# Design review: a minibinder against the minor tail protein

The target was the minor tail protein: MTTVKQHKRSYANYLGSLGGTPEEPKNTVAPSITGTAQVGGTLTSNGGTWTGRPTPNLSRVWSAGGVVIVGATGLTYDPIVGDIGKTITVSVTGYSHEGRVTVTSIATTAVIGAE

The starting design was a 72-residue minibinder: SSDEEEDRRMFREMYRRFGGVSPAMRRLIDNMRQSHRENSAGWSREERRAKFASNIAFLEEEEEEELARQAA

A model of the two together, with the target as the first chain:
């Protein structure tokens, strides 16, 4: 039985996967963070490795101490004074018309103050 | 390149169709554009077209849900 939403997804799957089988997003290598967990430093996300047909879009949100940092959705995050003593994570969502999956990185060390 | 120019045209159309629906919809398109920059190297013209069709289908569904929320 096909609903209106399923019909749209089936049509988009055909167009989006030309000659391939549609596949939901799946993370195969976890996201990670590199850089210096320090005020004045820059943390850079690596989104990990993802499969899916079509290739998933990736979105990000950064968290400090397990609390989402409002507006921090870029590829990088520069820790602020309010982050001192907290660890930083990035949650990466892979999404397409086939579905959405969110995976959170391992946390950084606690943010330290500027030198 | 002509691929980059066509991508810009396609994203302009997505913003035109969906960008005024809500700030959330605009942010979604912003994110799709960033993901496209990260992933599209090496895609054939057909793969690029398919990806835009997929993104548009996703946006159509999100628009329907957003407009229902606004009407509630």

Every structure and outcome described here was predicted computationally, and none was measured in an experiment.

## Helices 2 and 3 along the target's strands

The first variant, with leucine in place of Asn31 on the binder's helix 2, ranked far worse than the starting design. Asn31 had hydrogen-bonded to the target's Leu58 backbone and Tyr95 while resting against Ser59 and Tyr95. The variant could not be placed reliably on the target. Leucine is similar in size but has no polar group, so the missing hydrogen bonds were a likely cause.

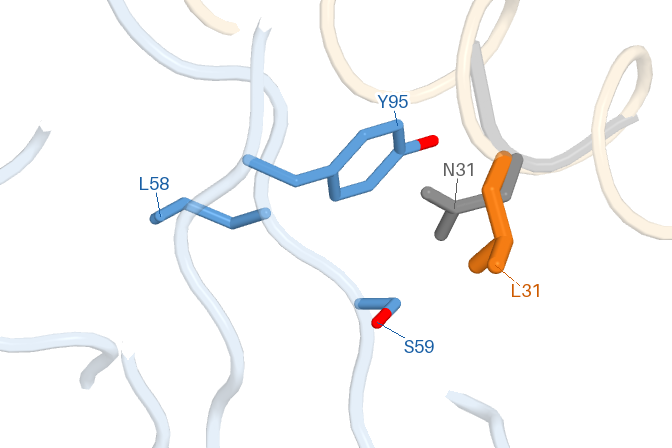
Leucine in place of Asn31, overlaid on the earlier pose, with the old side chain gray, the new one orange and target Leu58, Ser59 and Tyr95 blue. Dashes in these pictures mark polar contacts in a single prediction; a bond that most other predictions lack is treated as absent in the text.

With threonine in place of Asn55, on helix 3, the modelled interface deteriorated sharply. The binder's asparagine had hydrogen-bonded to target Asn57, and no dependable complex emerged without it. The shorter, branched threonine may have been unable to reach that partner.

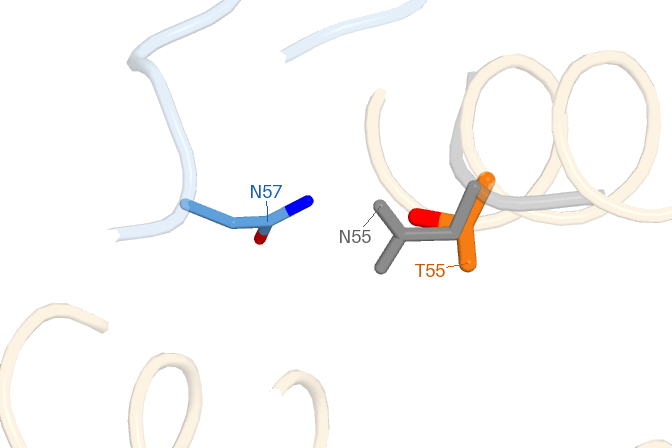
Threonine in place of Asn55, overlaid on the earlier pose beside target Asn57.

Isoleucine in place of Leu28, on helix 2, ranked far worse. Leu28 had lain against target Tyr95, and the mutation left the binding mode uncertain. Both side chains are hydrophobic and equal in size, so shape or isoleucine's weaker preference for helices probably mattered.

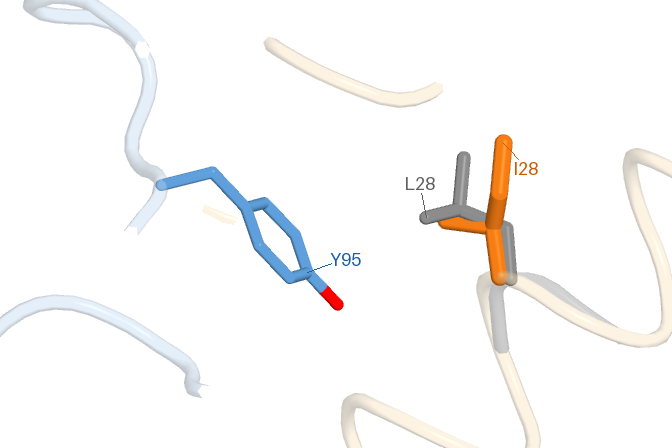
Isoleucine in place of Leu28, superimposed on the earlier pose next to target Tyr95.

A variant combining asparagine in place of Met32, isoleucine in place of Ser35 and glutamine in place of Glu64 ranked much worse. On helix 2, Met32 had touched target Tyr95, while Ser35 had sat against target Asn57 and hydrogen-bonded to the Leu58 backbone. Binder Glu64, on helix 3, had no consistent partner. Crowding at the small serine's site was plausible, but no trustworthy pose was found and the mutations' effects could not be separated.

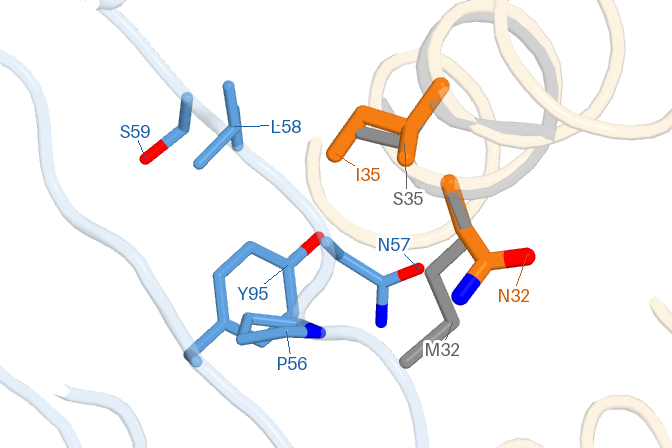
Isoleucine in place of Ser35 and asparagine in place of Met32, overlaid on the earlier pose with target Pro56 to Ser59 and Tyr95.

Glutamine in place of Glu38 caused a large deterioration in the modelled interface. This helix 2 glutamate had formed a salt bridge with target Arg60, and the variant had no well-defined placement. Glutamine keeps nearly the same shape, which pointed to the negative charge as the important feature.

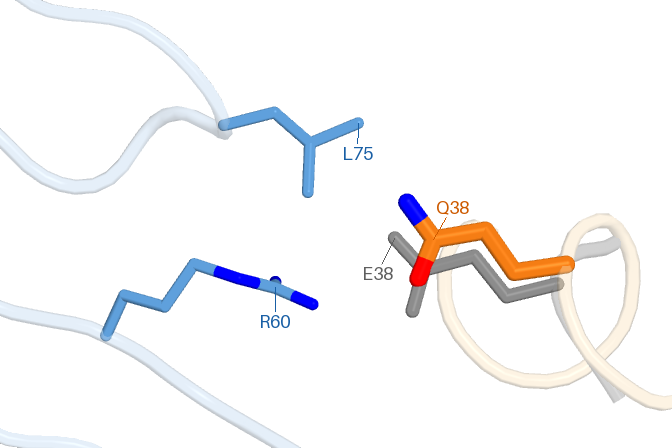
Glutamine in place of Glu38, overlaid on the earlier pose near target Arg60 and Leu75.

Serine in place of Asn55 ranked far worse. No reliable pose remained to show whether anything replaced the hydrogen bond to target Asn57. Since unbranched serine fared like threonine, the likelier problem for both was losing the reach and bonding geometry of asparagine's amide.

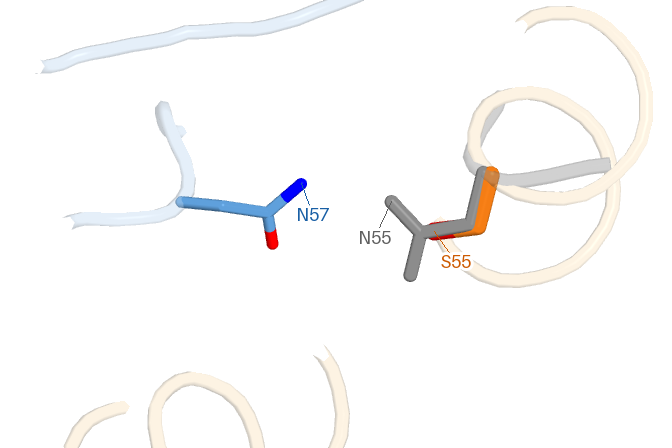
Serine in place of Asn55, superimposed on the earlier pose beside target Asn57.

The next variant carried histidine in place of Asn31, asparagine in place of Lys51 and threonine in place of Glu62, and it ranked much worse. Besides Asn31's bonds to target Leu58 and Tyr95, the mutations affected helix 3, where Lys51 had hydrogen-bonded to the target's Thr55 backbone and Asn57, and Glu62 had paired with target Arg100. The predicted complex was too uncertain to interpret, and no single mutation could be blamed.

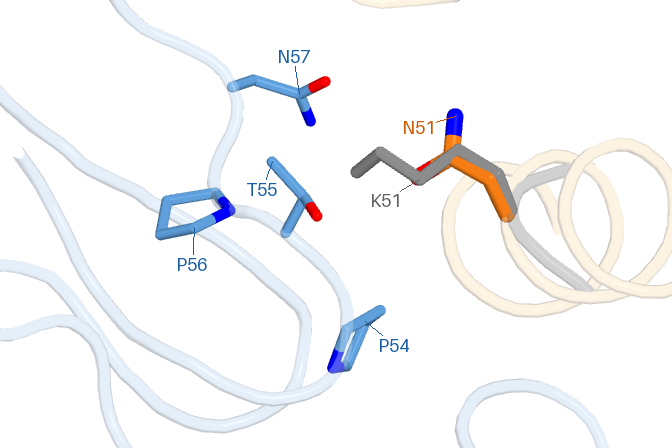
Asparagine in place of Lys51, overlaid on the earlier pose with target Pro54, Thr55, Pro56 and Asn57.

## The middle of helix 3

With glutamate in place of Phe58, the modelled interface deteriorated severely. The binder's aromatic ring had rested on target Tyr95, Ser96 and Arg100, and the variant found no convincing placement. Although an arginine lay nearby, a carboxylate was probably a poor substitute for nonpolar packing on this patch.

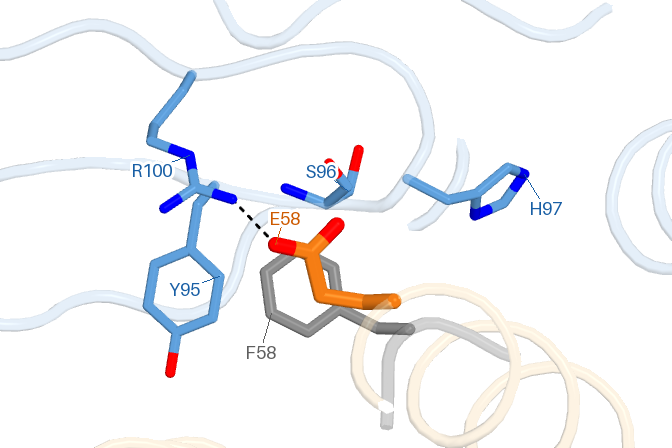
Glutamate in place of Phe58, with target Tyr95, Ser96, His97 and Arg100.

Methionine in place of Phe58 ranked better, and this variant replaced the starting design as the parent sequence. Met58 kept the contacts with target Tyr95 and Ser96 and leaned on His97 instead of Arg100. A flexible hydrophobic chain may have fitted between the tyrosine and histidine more easily than a rigid ring.

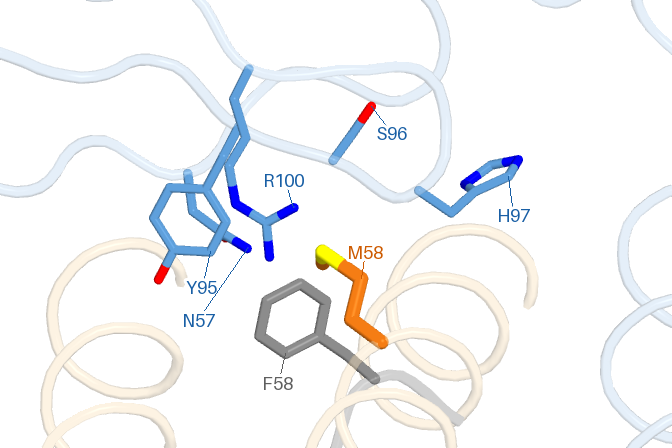
Methionine in place of Phe58, among target Asn57, Tyr95, Ser96, His97 and Arg100.

On that background, leucine in place of Ala57 improved the modelled interface and was carried forward. The alanine had made no lasting contact, whereas binder Leu57 reached Lys8, Arg9 and Ala12 on the target's N-terminal helix, as well as His97. The binder shifted, and its Glu61 and Glu64 gained salt bridges to target Arg9 and Lys5, respectively. The larger side chain seemed to fill unused space and bring the target's helix into the interface.

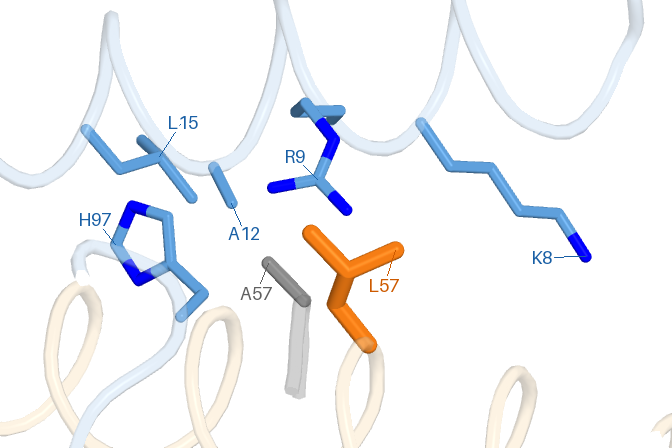
Leucine in place of Ala57, with target Lys8, Arg9, Ala12, Leu15 and His97.

## Around the target's Thr55 loop and Tyr95

Arginine in place of Asn39, asparagine in place of Lys51 and methionine in place of Glu63 together ranked better, and all entered the parent sequence. Binder Arg39 kept the hydrogen bond to the target's Pro56 backbone but lay against Leu58 rather than Thr55. Binder Asn51 preserved the lysine's bonds to the target's Thr55 backbone and Asn57, giving up contact with Pro54. Binder position 63 had no regular partner before or after.

The pose moved again: binder Met32, Glu46 and Arg49 picked up target Tyr95, Leu18 and Tyr14, respectively, while the salt bridges to target Arg9 and Lys5 disappeared. Broader packing may have outweighed that loss, though no mutation could be credited alone. Asn51 had also appeared in a much worse variant, a reminder that a combination says little about each member.

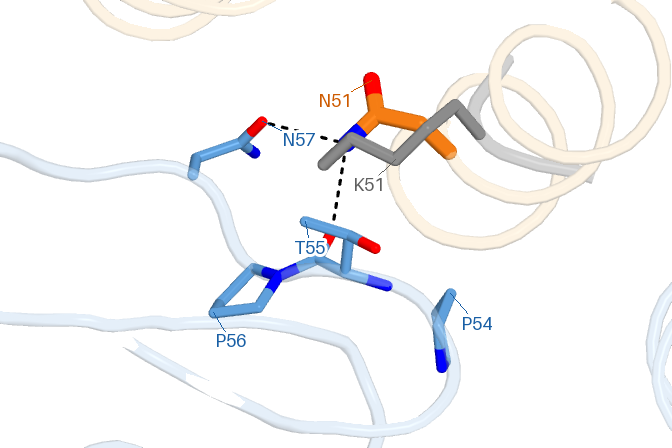
Asparagine in place of Lys51, beside target Pro54, Thr55, Pro56 and Asn57.

A variant with isoleucine in place of Leu28, glutamine in place of Asn55 and glutamine in place of Leu57 ranked far worse than the new parent sequence. Ile28 lost steady contact with target Tyr95. Gln55 still bonded to target Asn57, and Gln57 retained target Lys8, Tyr11 and His97 while adding a bond to the Lys8 backbone. Elsewhere, binder Ala53 and Glu64 stopped touching target Leu15 and Val4. Ile28 was a reasonable suspect, having ranked far worse alone, but either glutamine could have contributed.

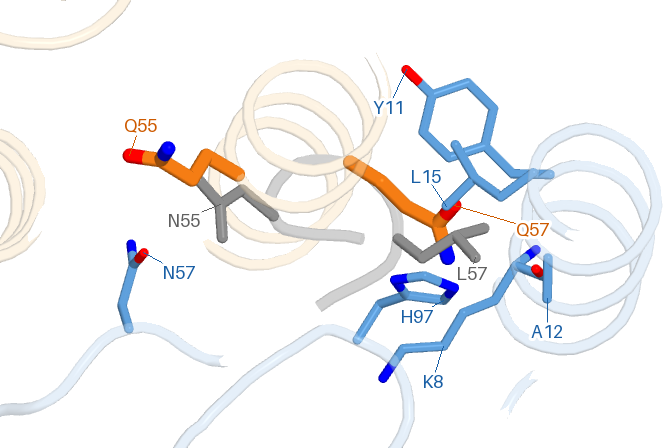
Glutamine in place of both Leu57 and Asn55, with target Lys8, Tyr11, Ala12, Leu15, Asn57 and His97.

Lysine in place of Arg39 ranked worse. It kept the bond to the target's Pro56 backbone, exchanged packing on Leu58 for Thr55, and added hydrogen bonds to the Thr55 backbone and Asn57. Binder Asn51 lost its bonds to those same partners, and Glu46 left target Leu18. The lysine appeared to compete with Asn51, so conserving the charge was not enough.

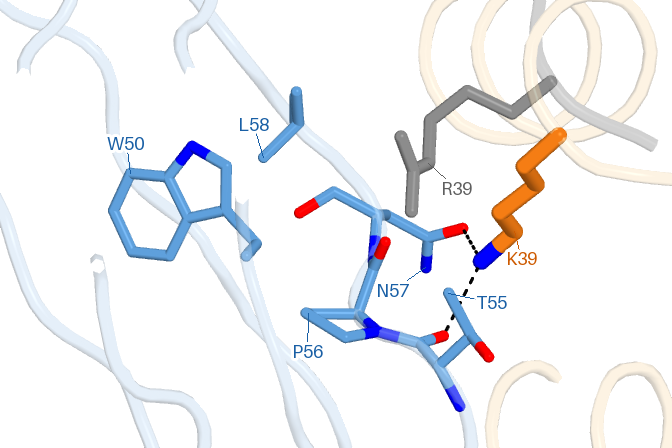
Lysine in place of Arg39, near target Trp50 and Thr55 to Leu58.

With glutamine in place of Met32, threonine in place of Ser35 and phenylalanine in place of Ala50, the modelled interface deteriorated greatly. In the parent sequence, Met32 met target Tyr95, Ser35 engaged target Asn57 and the Leu58 backbone, and Ala50 only grazed target Tyr14, Leu15, Leu18 and Pro54. The variant gave no credible pose. Phenylalanine may have overfilled that gap, but binder positions 32 and 35 had also changed together in an earlier, far worse variant.

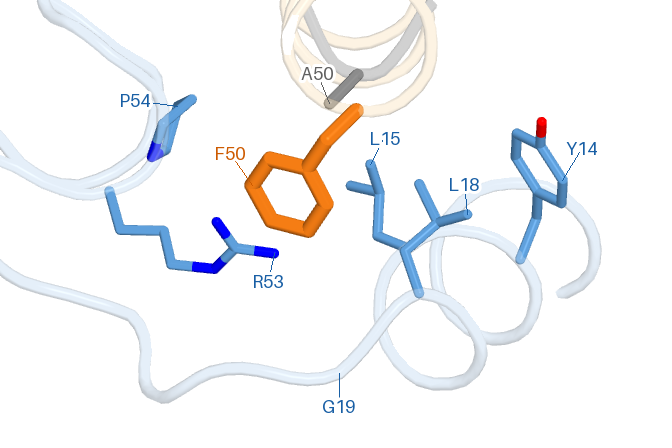
Phenylalanine in place of Ala50, with target residues including Tyr14, Leu15, Leu18 and Pro54.

Glutamine in place of Leu28, tyrosine in place of Arg39 and valine in place of Ala53 ranked worse as a set. Gln28 merely brushed target Tyr95. Tyr39 stayed against target Leu58 but bonded to Arg60 instead of the Pro56 backbone, and Val53 kept alanine's contacts with target Tyr11, Tyr14 and Leu15. Binder Asn31 lost its hydrogen bonds to target Leu58 and Tyr95, suggesting that helix 2 sat less well, although the cause was not isolated.

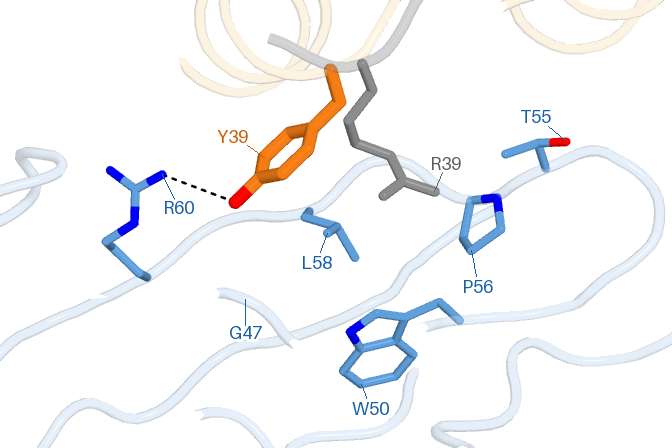
Tyrosine in place of Arg39, with target residues including Trp50, Pro56, Leu58 and Arg60.

The variant bearing proline in place of Arg39, methionine in place of Leu57 and glutamate in place of Met58 ranked far worse. Pro39 held neither of arginine's partners, target Pro56 and Leu58. Met57 kept target Tyr11 and His97 but traded Lys8 for Tyr14, and Glu58 abandoned target Tyr95, Ser96 and His97 for a salt bridge with Arg100. As the pose shifted, binder Glu46, Arg49 and Ala53 lost target Leu18, Tyr14 and Leu15, respectively. Proline may have disturbed helix 2, and the outcome also agreed with that of Glu58 alone.

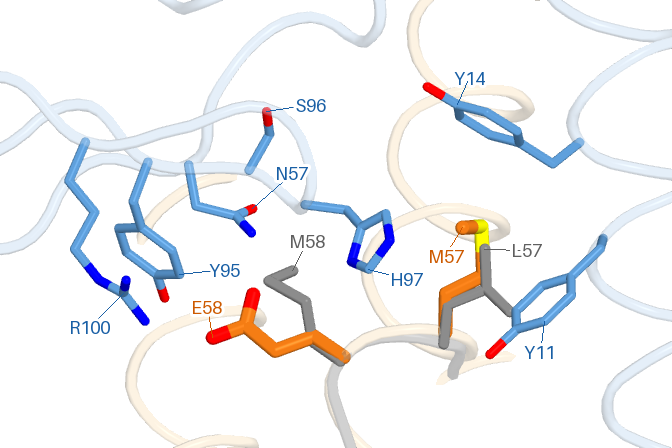
Methionine in place of Leu57 and glutamate in place of Met58, with target residues including Tyr11, Tyr14, Tyr95, His97 and Arg100.

## Helix 1, the end of helix 3 and the face of helix 2

Proline in place of Val21, on helix 1, ranked about the same and was not adopted. Neither residue engaged the target consistently. Binder Leu28 lost its contact with target Tyr95, and binder Asn31 and Asn51 lost their bonds to the target backbone. The contacts did not explain why the ranking held.

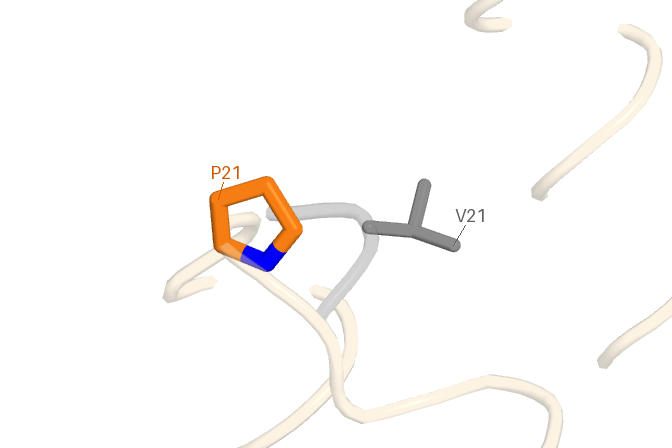
Proline in place of Val21, with the old binder overlaid on the new pose and no target residue near enough to draw.

Aspartate in place of Glu64 left the ranking essentially unchanged, and the parent sequence stayed. The shorter side chain no longer touched target Val4 but maintained the salt bridge to Lys8, suggesting that charge mattered more than length here.

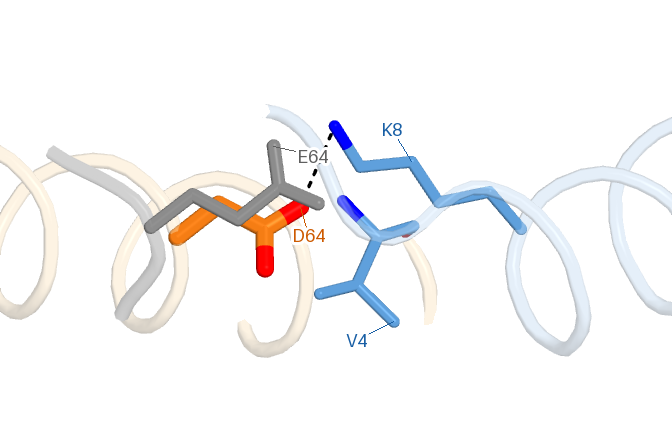
Aspartate in place of Glu64, beside target Val4 and Lys8.

Serine in place of Asn31 ranked roughly level with the parent sequence and was not kept. Ser31 retained the hydrogen bond to target Tyr95 but not the contacts with Leu58 and Ser59. The binder's Met32 backbone gained a bond to target Tyr95 and its Phe52 met target Tyr11, while its Asn51 lost the target's Thr55 backbone. Compared with leucine, tried on the starting design, this suggested that a small polar residue could suffice.

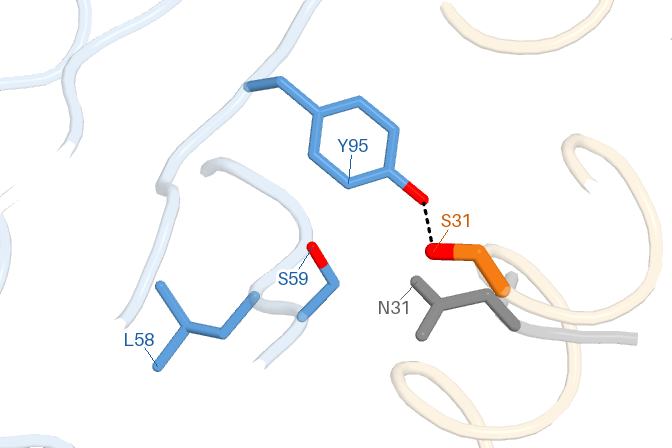
Serine in place of Asn31, with target Leu58, Ser59 and Tyr95.

## The interface as a whole

The best design carried arginine in place of Asn39, asparagine in place of Lys51, leucine in place of Ala57, methionine in place of Phe58 and methionine in place of Glu63. It ranked far better than the starting design, and its interface was predicted with confidence.

Its sequence was: SSDEEEDRRMFREMYRRFGGVSPAMRRLIDNMRQSHRERSAGWSREERRANFASNILMLEEEMEEELARQAA

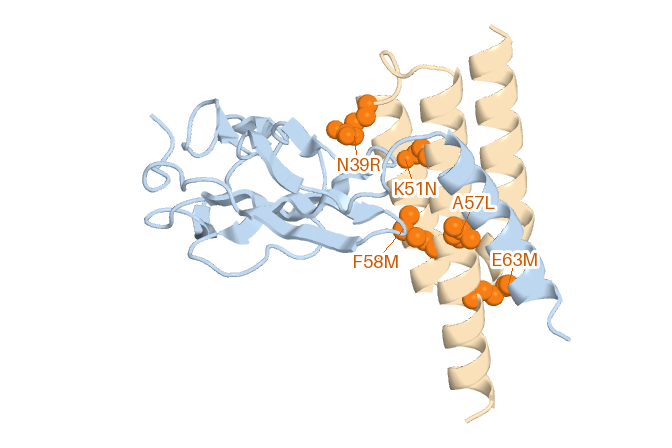
The final complex, with the target pale blue, the binder pale orange and side chains that differ from the start as orange spheres.

Along the target's Thr55 to Arg60 stretch, the predictions favored closely matched polar groups. On the binder, this meant a small hydrogen-bonding residue at 31, glutamate at 38 facing target Arg60, and asparagine at 55 facing target Asn57. Binder Ser35, Arg39 and Asn51 bonded to the target backbone, and Trp43 rested on target Thr55. Of these, only position 39 was varied alone, with arginine preferred to lysine.

Around target Tyr95 and His97, the predictions favored hydrophobic binder side chains: leucine at 28, methionine at 58 and, less certainly, methionine at 32. Leucine at binder position 57 linked this patch to the target's N-terminal helix, where binder Ala53 and Ile56 met target Tyr11 and either acidic residue at 64 paired with target Lys8.

The predictions disfavored leucine at binder position 31, glutamate at 58 and several seemingly mild mutations: isoleucine at 28, glutamine at 38, and serine or threonine at 55. Proline at 39, phenylalanine at 50 and branched residues at 35 appeared only in far worse combinations, so they remained suspects. Overall, the predictions favored preserving the polar contacts along the target's loop and strand while extending nonpolar packing toward its helix.